The target was a DUF7693 domain-containing protein from Pseudomonas.

Target sequence: MTATAATVSAREAYQVLKDMALETRVISACAAADDTVSVETDGWRMVLLTQGTVLVGCQHCRSPDGRHGSLDSWQRYGTNPVALMSTWEHAQVERLLSVSQRQLHDTPV

Starting nanobody, numbered sequentially along the chain: QLQLVESGGGLVQAGGSMRLSCAASRNIHLYTVGWHRQAPGKQRELVAKITLNRLSYADSVKGRFTISRDNTKNTVYLQMNSLKVEDTAVYYCAAEDFETNDYYWGQGTQVTVSS

This is the structural model for those sequences.
Amino acid sequence: MTATAATVSAREAYQVLKDMALETRVISACAAADDTVSVETDGWRMVLLTQGTVLVGCQHCRSPDGRHGSLDSWQRYGTNPVALMSTWEHAQVERLLSVSQRQLHDTPV
Amino acid sequence: QLQLVESGGGLVQAGGSMRLSCAASRNIHLYTVGWHRQAPGKQRELVAKITLNRLSYADSVKGRFTISRDNTKNTVYLQMNSLKVEDTAVYYCAAEDFETNDYYWGQGTQVTVSS
Repeated sequence: MTATAATVSAREAYQVLKDMALETRVISACAAADDTVSVETDGWRMVLLTQGTVLVGCQHCRSPDGRHGSLDSWQRYGTNPVALMSTWEHAQVERLLSVSQRQLHDTPV
Repeated sequence: QLQLVESGGGLVQAGGSMRLSCAASRNIHLYTVGWHRQAPGKQRELVAKITLNRLSYADSVKGRFTISRDNTKNTVYLQMNSLKVEDTAVYYCAAEDFETNDYYWGQGTQVTVSS
């Protein structure tokens, strides 16, 4: 296994976004800033690019096992994971990100 | 490179309150920010953290300490109420980069709780 084999592909990152749209992965933490929304789901961490409420790209993601993907790694193939999403998947993820930004507290102990 | 500066420590009587501040040199919305403490002779322990919109606390401080974030000031706070002598420690702010997992530490601020 080489260092390049330890990266997250655009296809894998898209699958996480698709699973969020289908609600088979639950958003556990979410915060918006000017041009980004950061999200945690099933141990994945994603920094998503937005224009207002519109999802326009994925800047970076990190898998639960510590692999990384970013625009730099995906530019080799000319693909951004968000570009793989359907119109329906876009609308669903945008909705879920907006409703998930209320403050959350510790998981039950 | 992220710089963190803690402030707000000092001497307080048991039962009192104190607020610590952790000022960051840039936007911290992409970081997990935590407060850790280290008493003399003990290992450093996490007491509170904030990840995006999720707050977490150690059992020993739950109900007494509150972590919060002011995005306009790039600052994370630790409000400490009902302080006990056992809370005496150096308190450190730490931030983990959401993307890289790099960790950054402040220099610490002393909190001393007198009986």

Every structure and every effect on binding described here was predicted by a model rather than measured.

The first mutant carried F98→Q in the binder's CDR3, and its predicted recognition of the target was far poorer. The phenylalanine had rested against target R45 and V47, whereas with glutamine the binder could not be placed reliably. A flexible polar amide was probably a poor substitute for a ring beside a valine and the aliphatic stem of an arginine. The starting design remained the parent sequence.

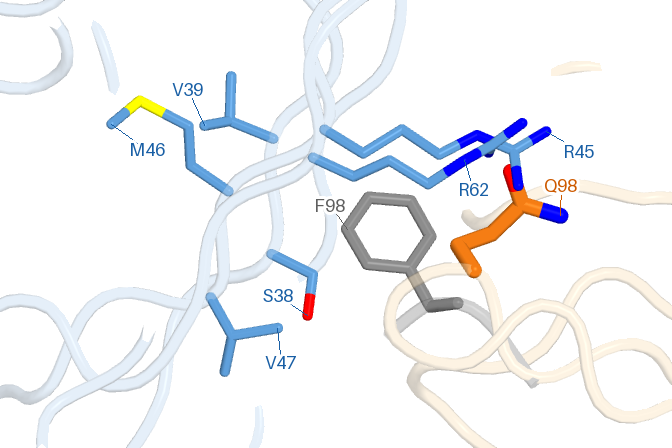
F98→Q laid onto the starting pose near target R45 and V47, with the old side chain in gray, the new one in orange and target residues in blue. Here and below, any dashes link polar atoms that lie close in one sampled model; the text follows the consensus of the predictions, so the two can differ.

Next door, E99→W left the binder gripping the target more tightly, by prediction. The glutamate had touched target H60 and made a backbone hydrogen bond to H68. Tryptophan spread across target R45, M46, V47, H60, C61, R62 and H68, with a backbone hydrogen bond to R62. Although arginines and histidines might seem to invite an acid, they also offer flat faces, and covering them with an indole apparently counted for more. Elsewhere, binder H29 reached target A31, and binder F98 traded its V47 contact for a backbone hydrogen bond to R45. This mutant became the parent sequence.

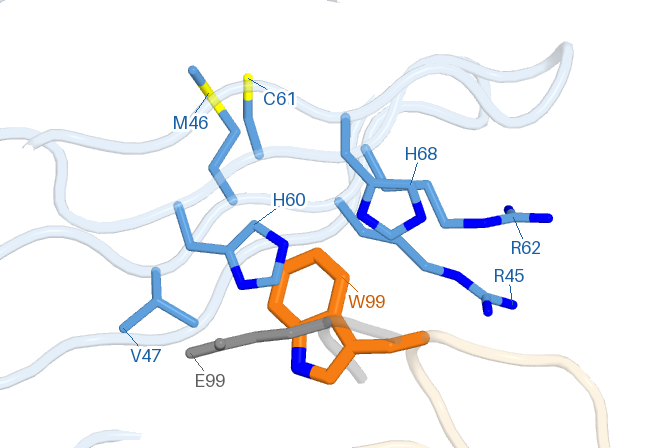
E99→W among target R45, V47, H60, R62 and H68.

Modelled in complex with the target, the CDR1 mutant H29→S seemed a weaker binder. The histidine had lain against target A31 and A33, while serine only grazed A33. Alanines project very little from a strand, so the binder presumably has to supply the reach, and serine was too short. H29 was kept.

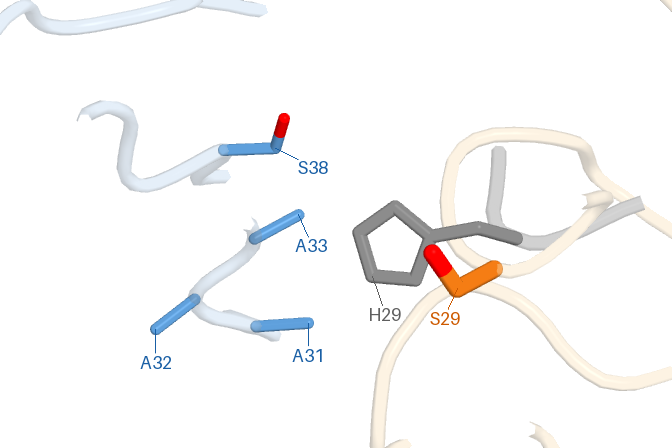
H29→S beside target A31, A32 and A33.

For L52→H in CDR2, the prediction was that binding went sharply down. Leucine had sat on a patch formed by target A29, C30, A31, S38 and V39, and the histidine mutant gave no trustworthy complex. These small, mostly nonpolar residues suit an aliphatic side chain, and would probably offer a buried imidazole too little hydrogen bonding. The leucine stayed.

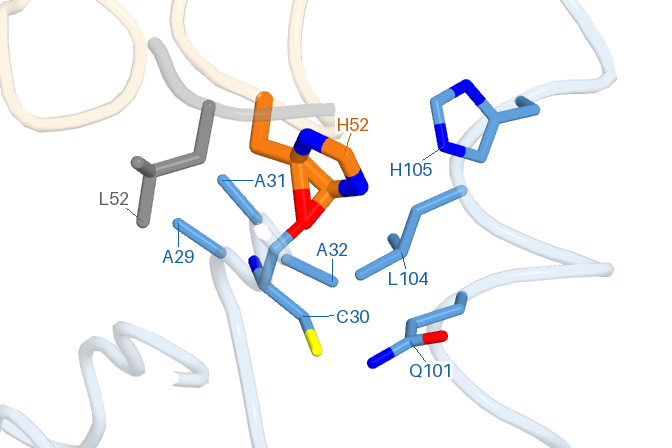
L52→H with target A29, C30, A31 and L104.

In the L55→T mutant, further along CDR2, computed recognition of the target was poorer. Leucine had leaned on target Q103 and H105 while its main chain hydrogen-bonded to those of L104 and D106. With threonine the binder's placement was uncertain, so I can only suggest that a shorter, β-branched side chain supported this target loop less well. The change was dropped.

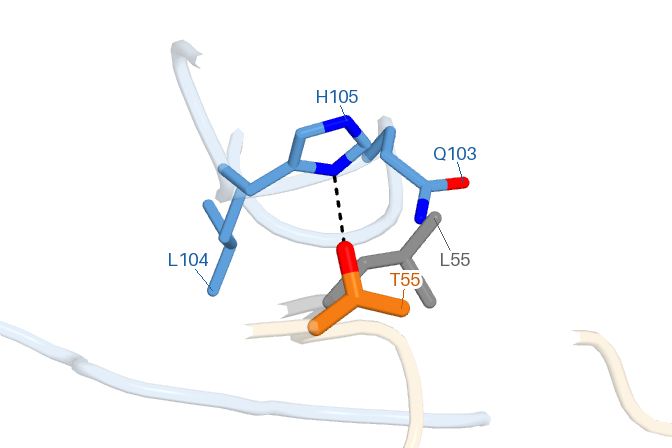
L55→T next to target Q103, L104 and H105.

A different change at that position, L55→P, was predicted to leave the binder holding the target less tightly. Proline merely brushed target D106, without the leucine's contacts to Q103 and H105 or its main-chain pairing. Proline has no amide hydrogen and restricts the backbone, either of which could have disturbed that pairing. Binder R54 picked up a contact with target A29, evidently too little to compensate, and L55 was retained.

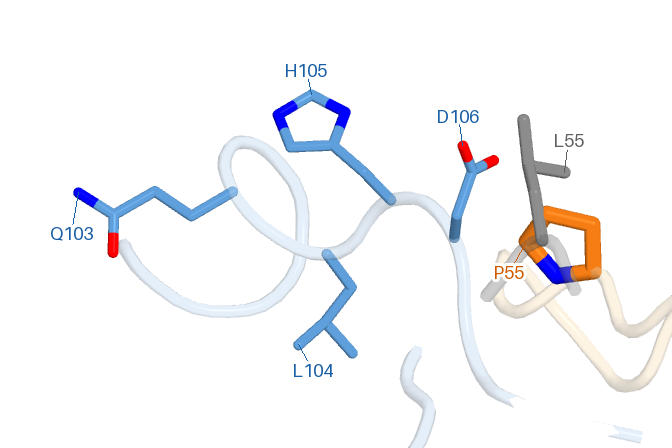
L55→P along the target loop from Q103 to D106.

Back in CDR3, the F98→W mutant appeared a far stronger binder when modelled with the target. In the parent sequence, phenylalanine had engaged only target R45, through packing and a backbone hydrogen bond. Tryptophan preserved these interactions and extended to target S38 and V39, although binder W99 lost touch with M46. The larger ring system seemed to span neighbouring strands that the phenyl ring could not bridge. The change was carried forward, giving the parent sequence adjacent tryptophans at 98 and 99.

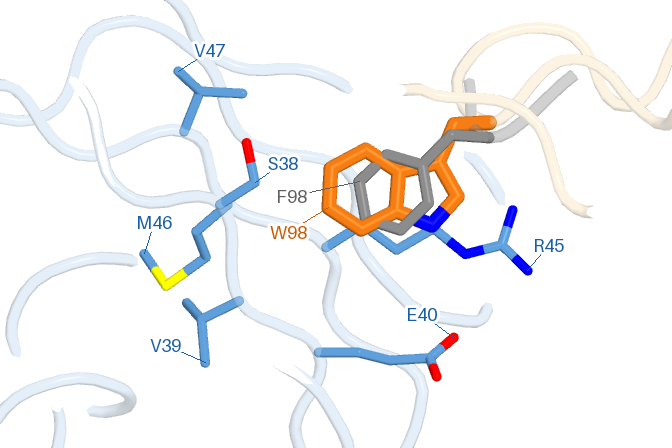
F98→W with target S38, V39, E40 and R45.

The call for R54→K in CDR2 was that predicted binding stayed about flat. Arginine had lain against target S28, hydrogen-bonded to its backbone and formed a salt bridge with E40. Lysine made only glancing contact with target S28, A29 and L104. Since losing the arginine's polar interactions cost so little, they may have been worth little more than contact with water. The parent sequence kept R54.

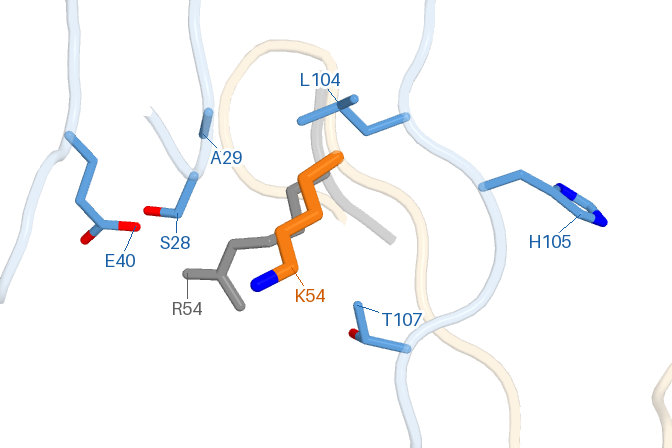
R54→K near target S28, A29, E40 and L104.

In the neighbouring mutant N53→S, modelled recognition was much poorer. Asparagine had rested on target C30 and hydrogen-bonded to the backbones of C30 and S100, while its own main chain paired with H105. Serine held only the bond to C30. The longer amide probably tied the target's strand to its helix and following loop, a span beyond a small hydroxyl. In CDR3, W98 gained a hydrogen bond to target E40 and W99 lost its backbone bond to H68. The change was not kept.

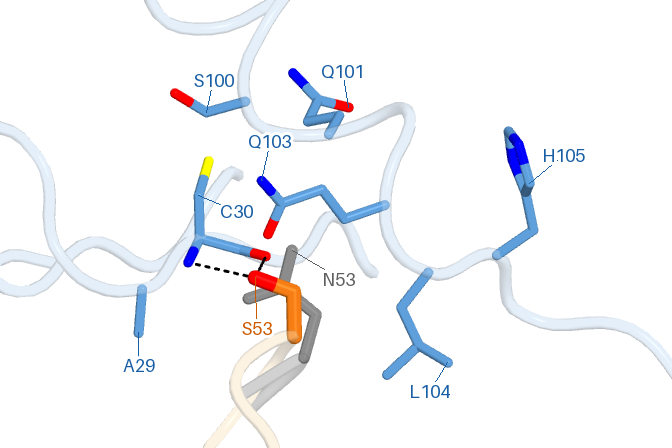
N53→S with target C30, S100 and H105.

According to the model, W99→F in CDR3 loosened the binder's hold on the target. Phenylalanine touched the same target residues as tryptophan, namely R45, V47, H60, C61, R62 and H68, and kept the backbone hydrogen bond to R62, but the one to H68 disappeared. The smaller ring may have covered this broad patch less fully and seated the loop a little differently. W99 remained in place.

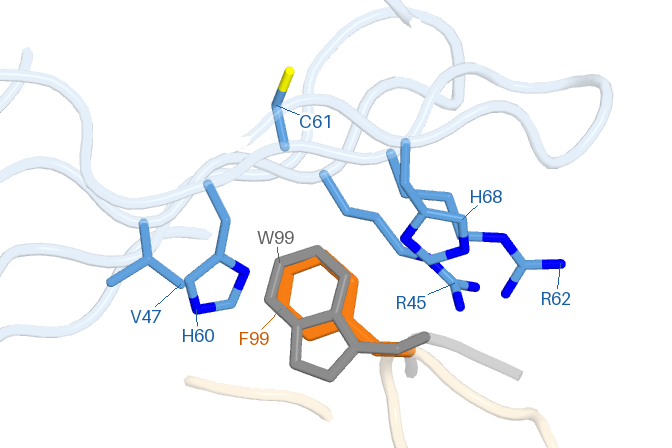
W99→F against target V47, H60, R62 and H68.

The CDR1 mutant L30→V, in its computed complex, looked a much weaker binder. Leucine had only skimmed target S38 and V47, and valine still skimmed S38, while binder R54 and W98 gained contacts with target D106 and M46, respectively. These contacts do not explain so large a loss. The leucine might have helped to shape the binder's own loops, but that is conjecture. The parent sequence was unchanged.

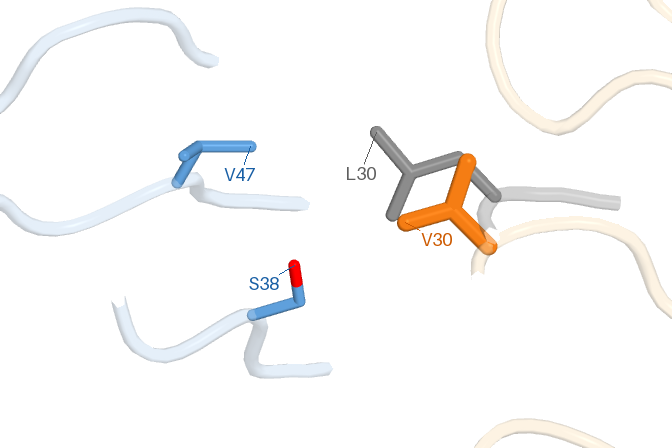
L30→V beside target S38 and V47.

With W98→Q in CDR3, expected binding fell steeply. The indole had covered target S38, V39 and R45, with a backbone hydrogen bond to R45, and no dependable arrangement emerged for the mutant. Glutamine had now fared badly in place of either aromatic residue, which suggested that this site needed a broad ring surface. The tryptophan stayed.

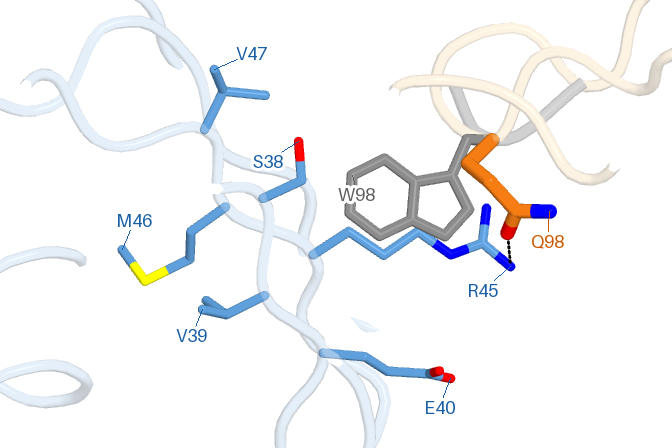
W98→Q near target S38, V39 and R45.

In the N101→D mutant, also in CDR3, predicted recognition of the target was better. Asparagine had hydrogen-bonded to target R62, whereas aspartate formed salt bridges with R45 and R62. The side chains are nearly the same shape, so the gain most plausibly came from setting a negative charge by the arginines that W99 already lay against. Binder W98 also gained contact with target M46 and a backbone hydrogen bond to R62. This mutant became the new parent sequence.

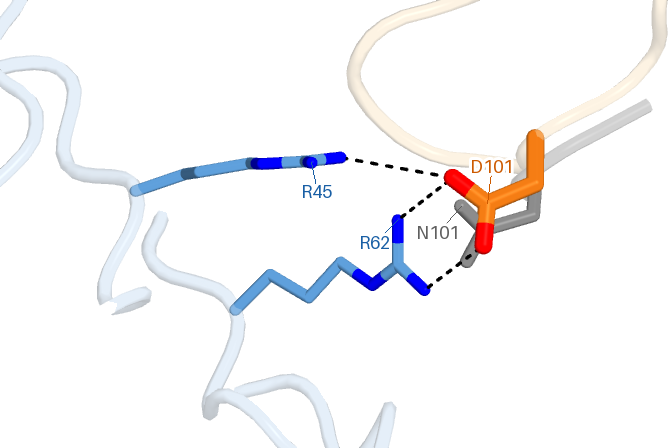
N101→D with target R45 and R62.

In CDR2, L52→N was computed to leave the binder attached far less tightly. The leucine had still been covering target A29, C30, A31, S38 and V39, and with asparagine the model could not settle on a convincing complex. Asparagine is branched like leucine and not much smaller, so together with the histidine result this pointed to polarity as the likely problem. L52 was kept.

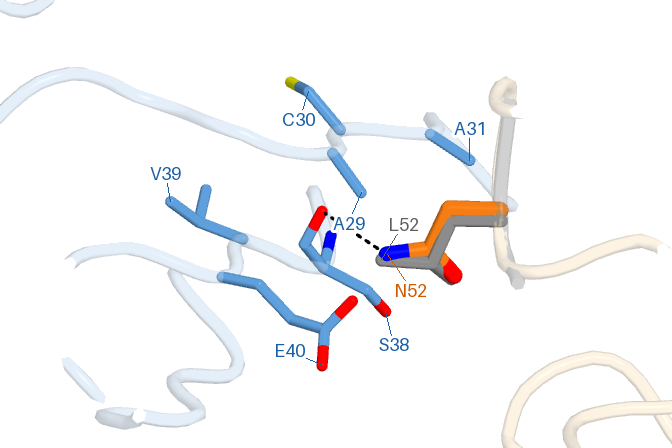
L52→N over target A29, C30, A31, S38 and V39.

The R54→K change, modelled again with D101 now present, gave a binder of seemingly similar strength. Arginine had contacted target S28 and hydrogen-bonded to its backbone, while lysine this time formed a salt bridge with target E40. The partners of position 54 thus shifted between models with little consequence, as if either long, basic side chain would serve. Arginine stayed in the parent sequence.

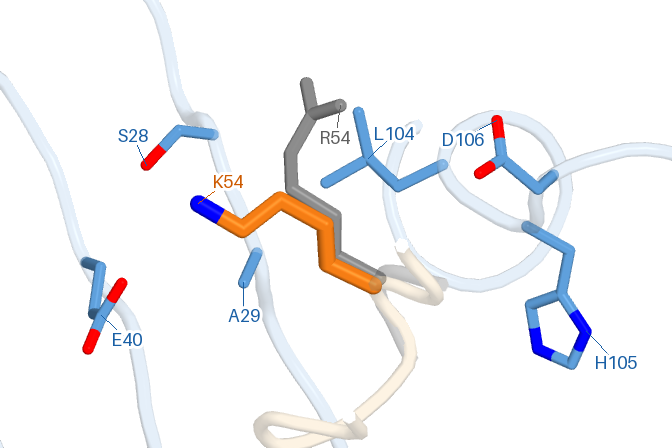
R54→K in the D101 background, near target S28 and E40.

For Y57→N in CDR2, the computed verdict was that binding held roughly level. Neither tyrosine nor asparagine made a persistent contact with the target, which is probably why an aromatic ring could be removed here at no clear cost. Binder R54 gained contacts with target L104 and D106 without evident benefit, and the change was not adopted.

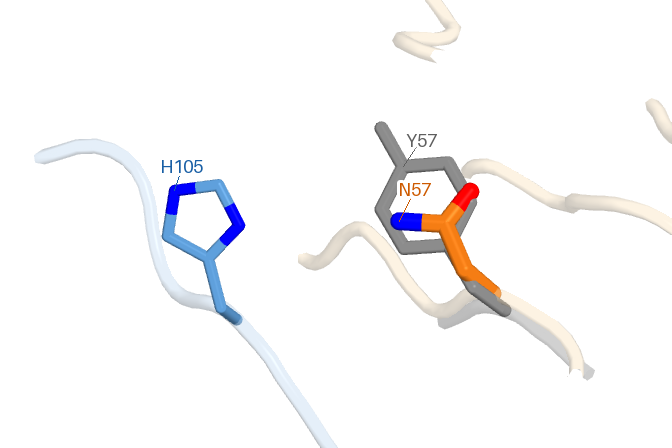
Y57→N shown with target H105.

In the W98→F mutant, which restored the starting residue at this CDR3 position, predicted recognition was far poorer. Tryptophan had by now been lying across target S38, V39, E40, R45 and M46 and hydrogen-bonding to E40. Phenylalanine retained the backbone hydrogen bonds to R45 and R62 but rested against R45 alone, and binder W99 lost its backbone bond to target H68. A phenyl ring lacks both the reach and the NH donor of an indole, and D101 apparently could not make up for that. W98 was retained.

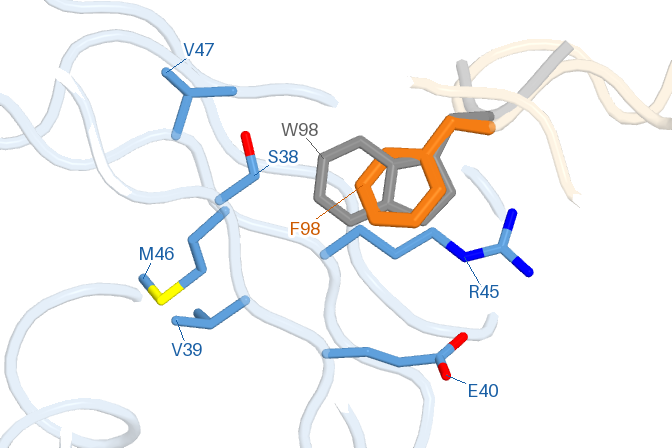
W98→F with target S38, V39, E40, R45 and M46.

The best design overall combined E99→W, F98→W and N101→D. It was predicted to bind far better than the starting nanobody, with a confidently modelled interface.

Final sequence: QLQLVESGGGLVQAGGSMRLSCAASRNIHLYTVGWHRQAPGKQRELVAKITLNRLSYADSVKGRFTISRDNTKNTVYLQMNSLKVEDTAVYYCAAEDWWTDDYYWGQGTQVTVSS

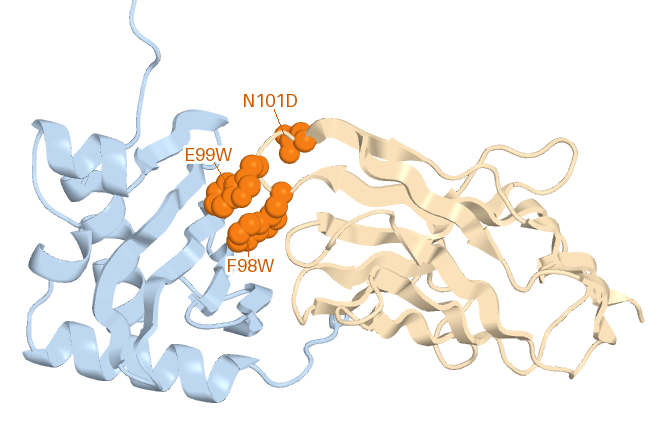
The whole final complex, with the target in pale blue, the binder in pale orange and the side chains of binder W98, W99 and D101 as orange spheres.

Against this target, the predictions favor a CDR3 that lays large aromatic rings across the strands and sets an acid beside them. Tryptophan is preferred at binder position 98, where it spans target S38 to E40, R45 and M46, and at 99, where it covers the surface around V47, H60, R62 and H68. Phenylalanine falls short at both, especially at 98, and glutamine at 98 and glutamate at 99 are also disfavored. The negative charge is better placed at 101, where aspartate pairs with target R45 and R62.

In CDR2, the predictions favor a nonpolar leucine at 52 over target A29 to A31, S38 and V39, and an asparagine at 53 that can reach the backbones of target C30 and S100. Polar replacements at 52 and serine at 53 are the ones to avoid. The models also prefer histidine to serine at binder 29, against target A31 and A33, and leucine at 30 and 55, although neither leucine is prominent in the final interface. There appears to be more freedom at binder 54, where lysine does about as well as arginine, and at 57, where asparagine can stand in for tyrosine.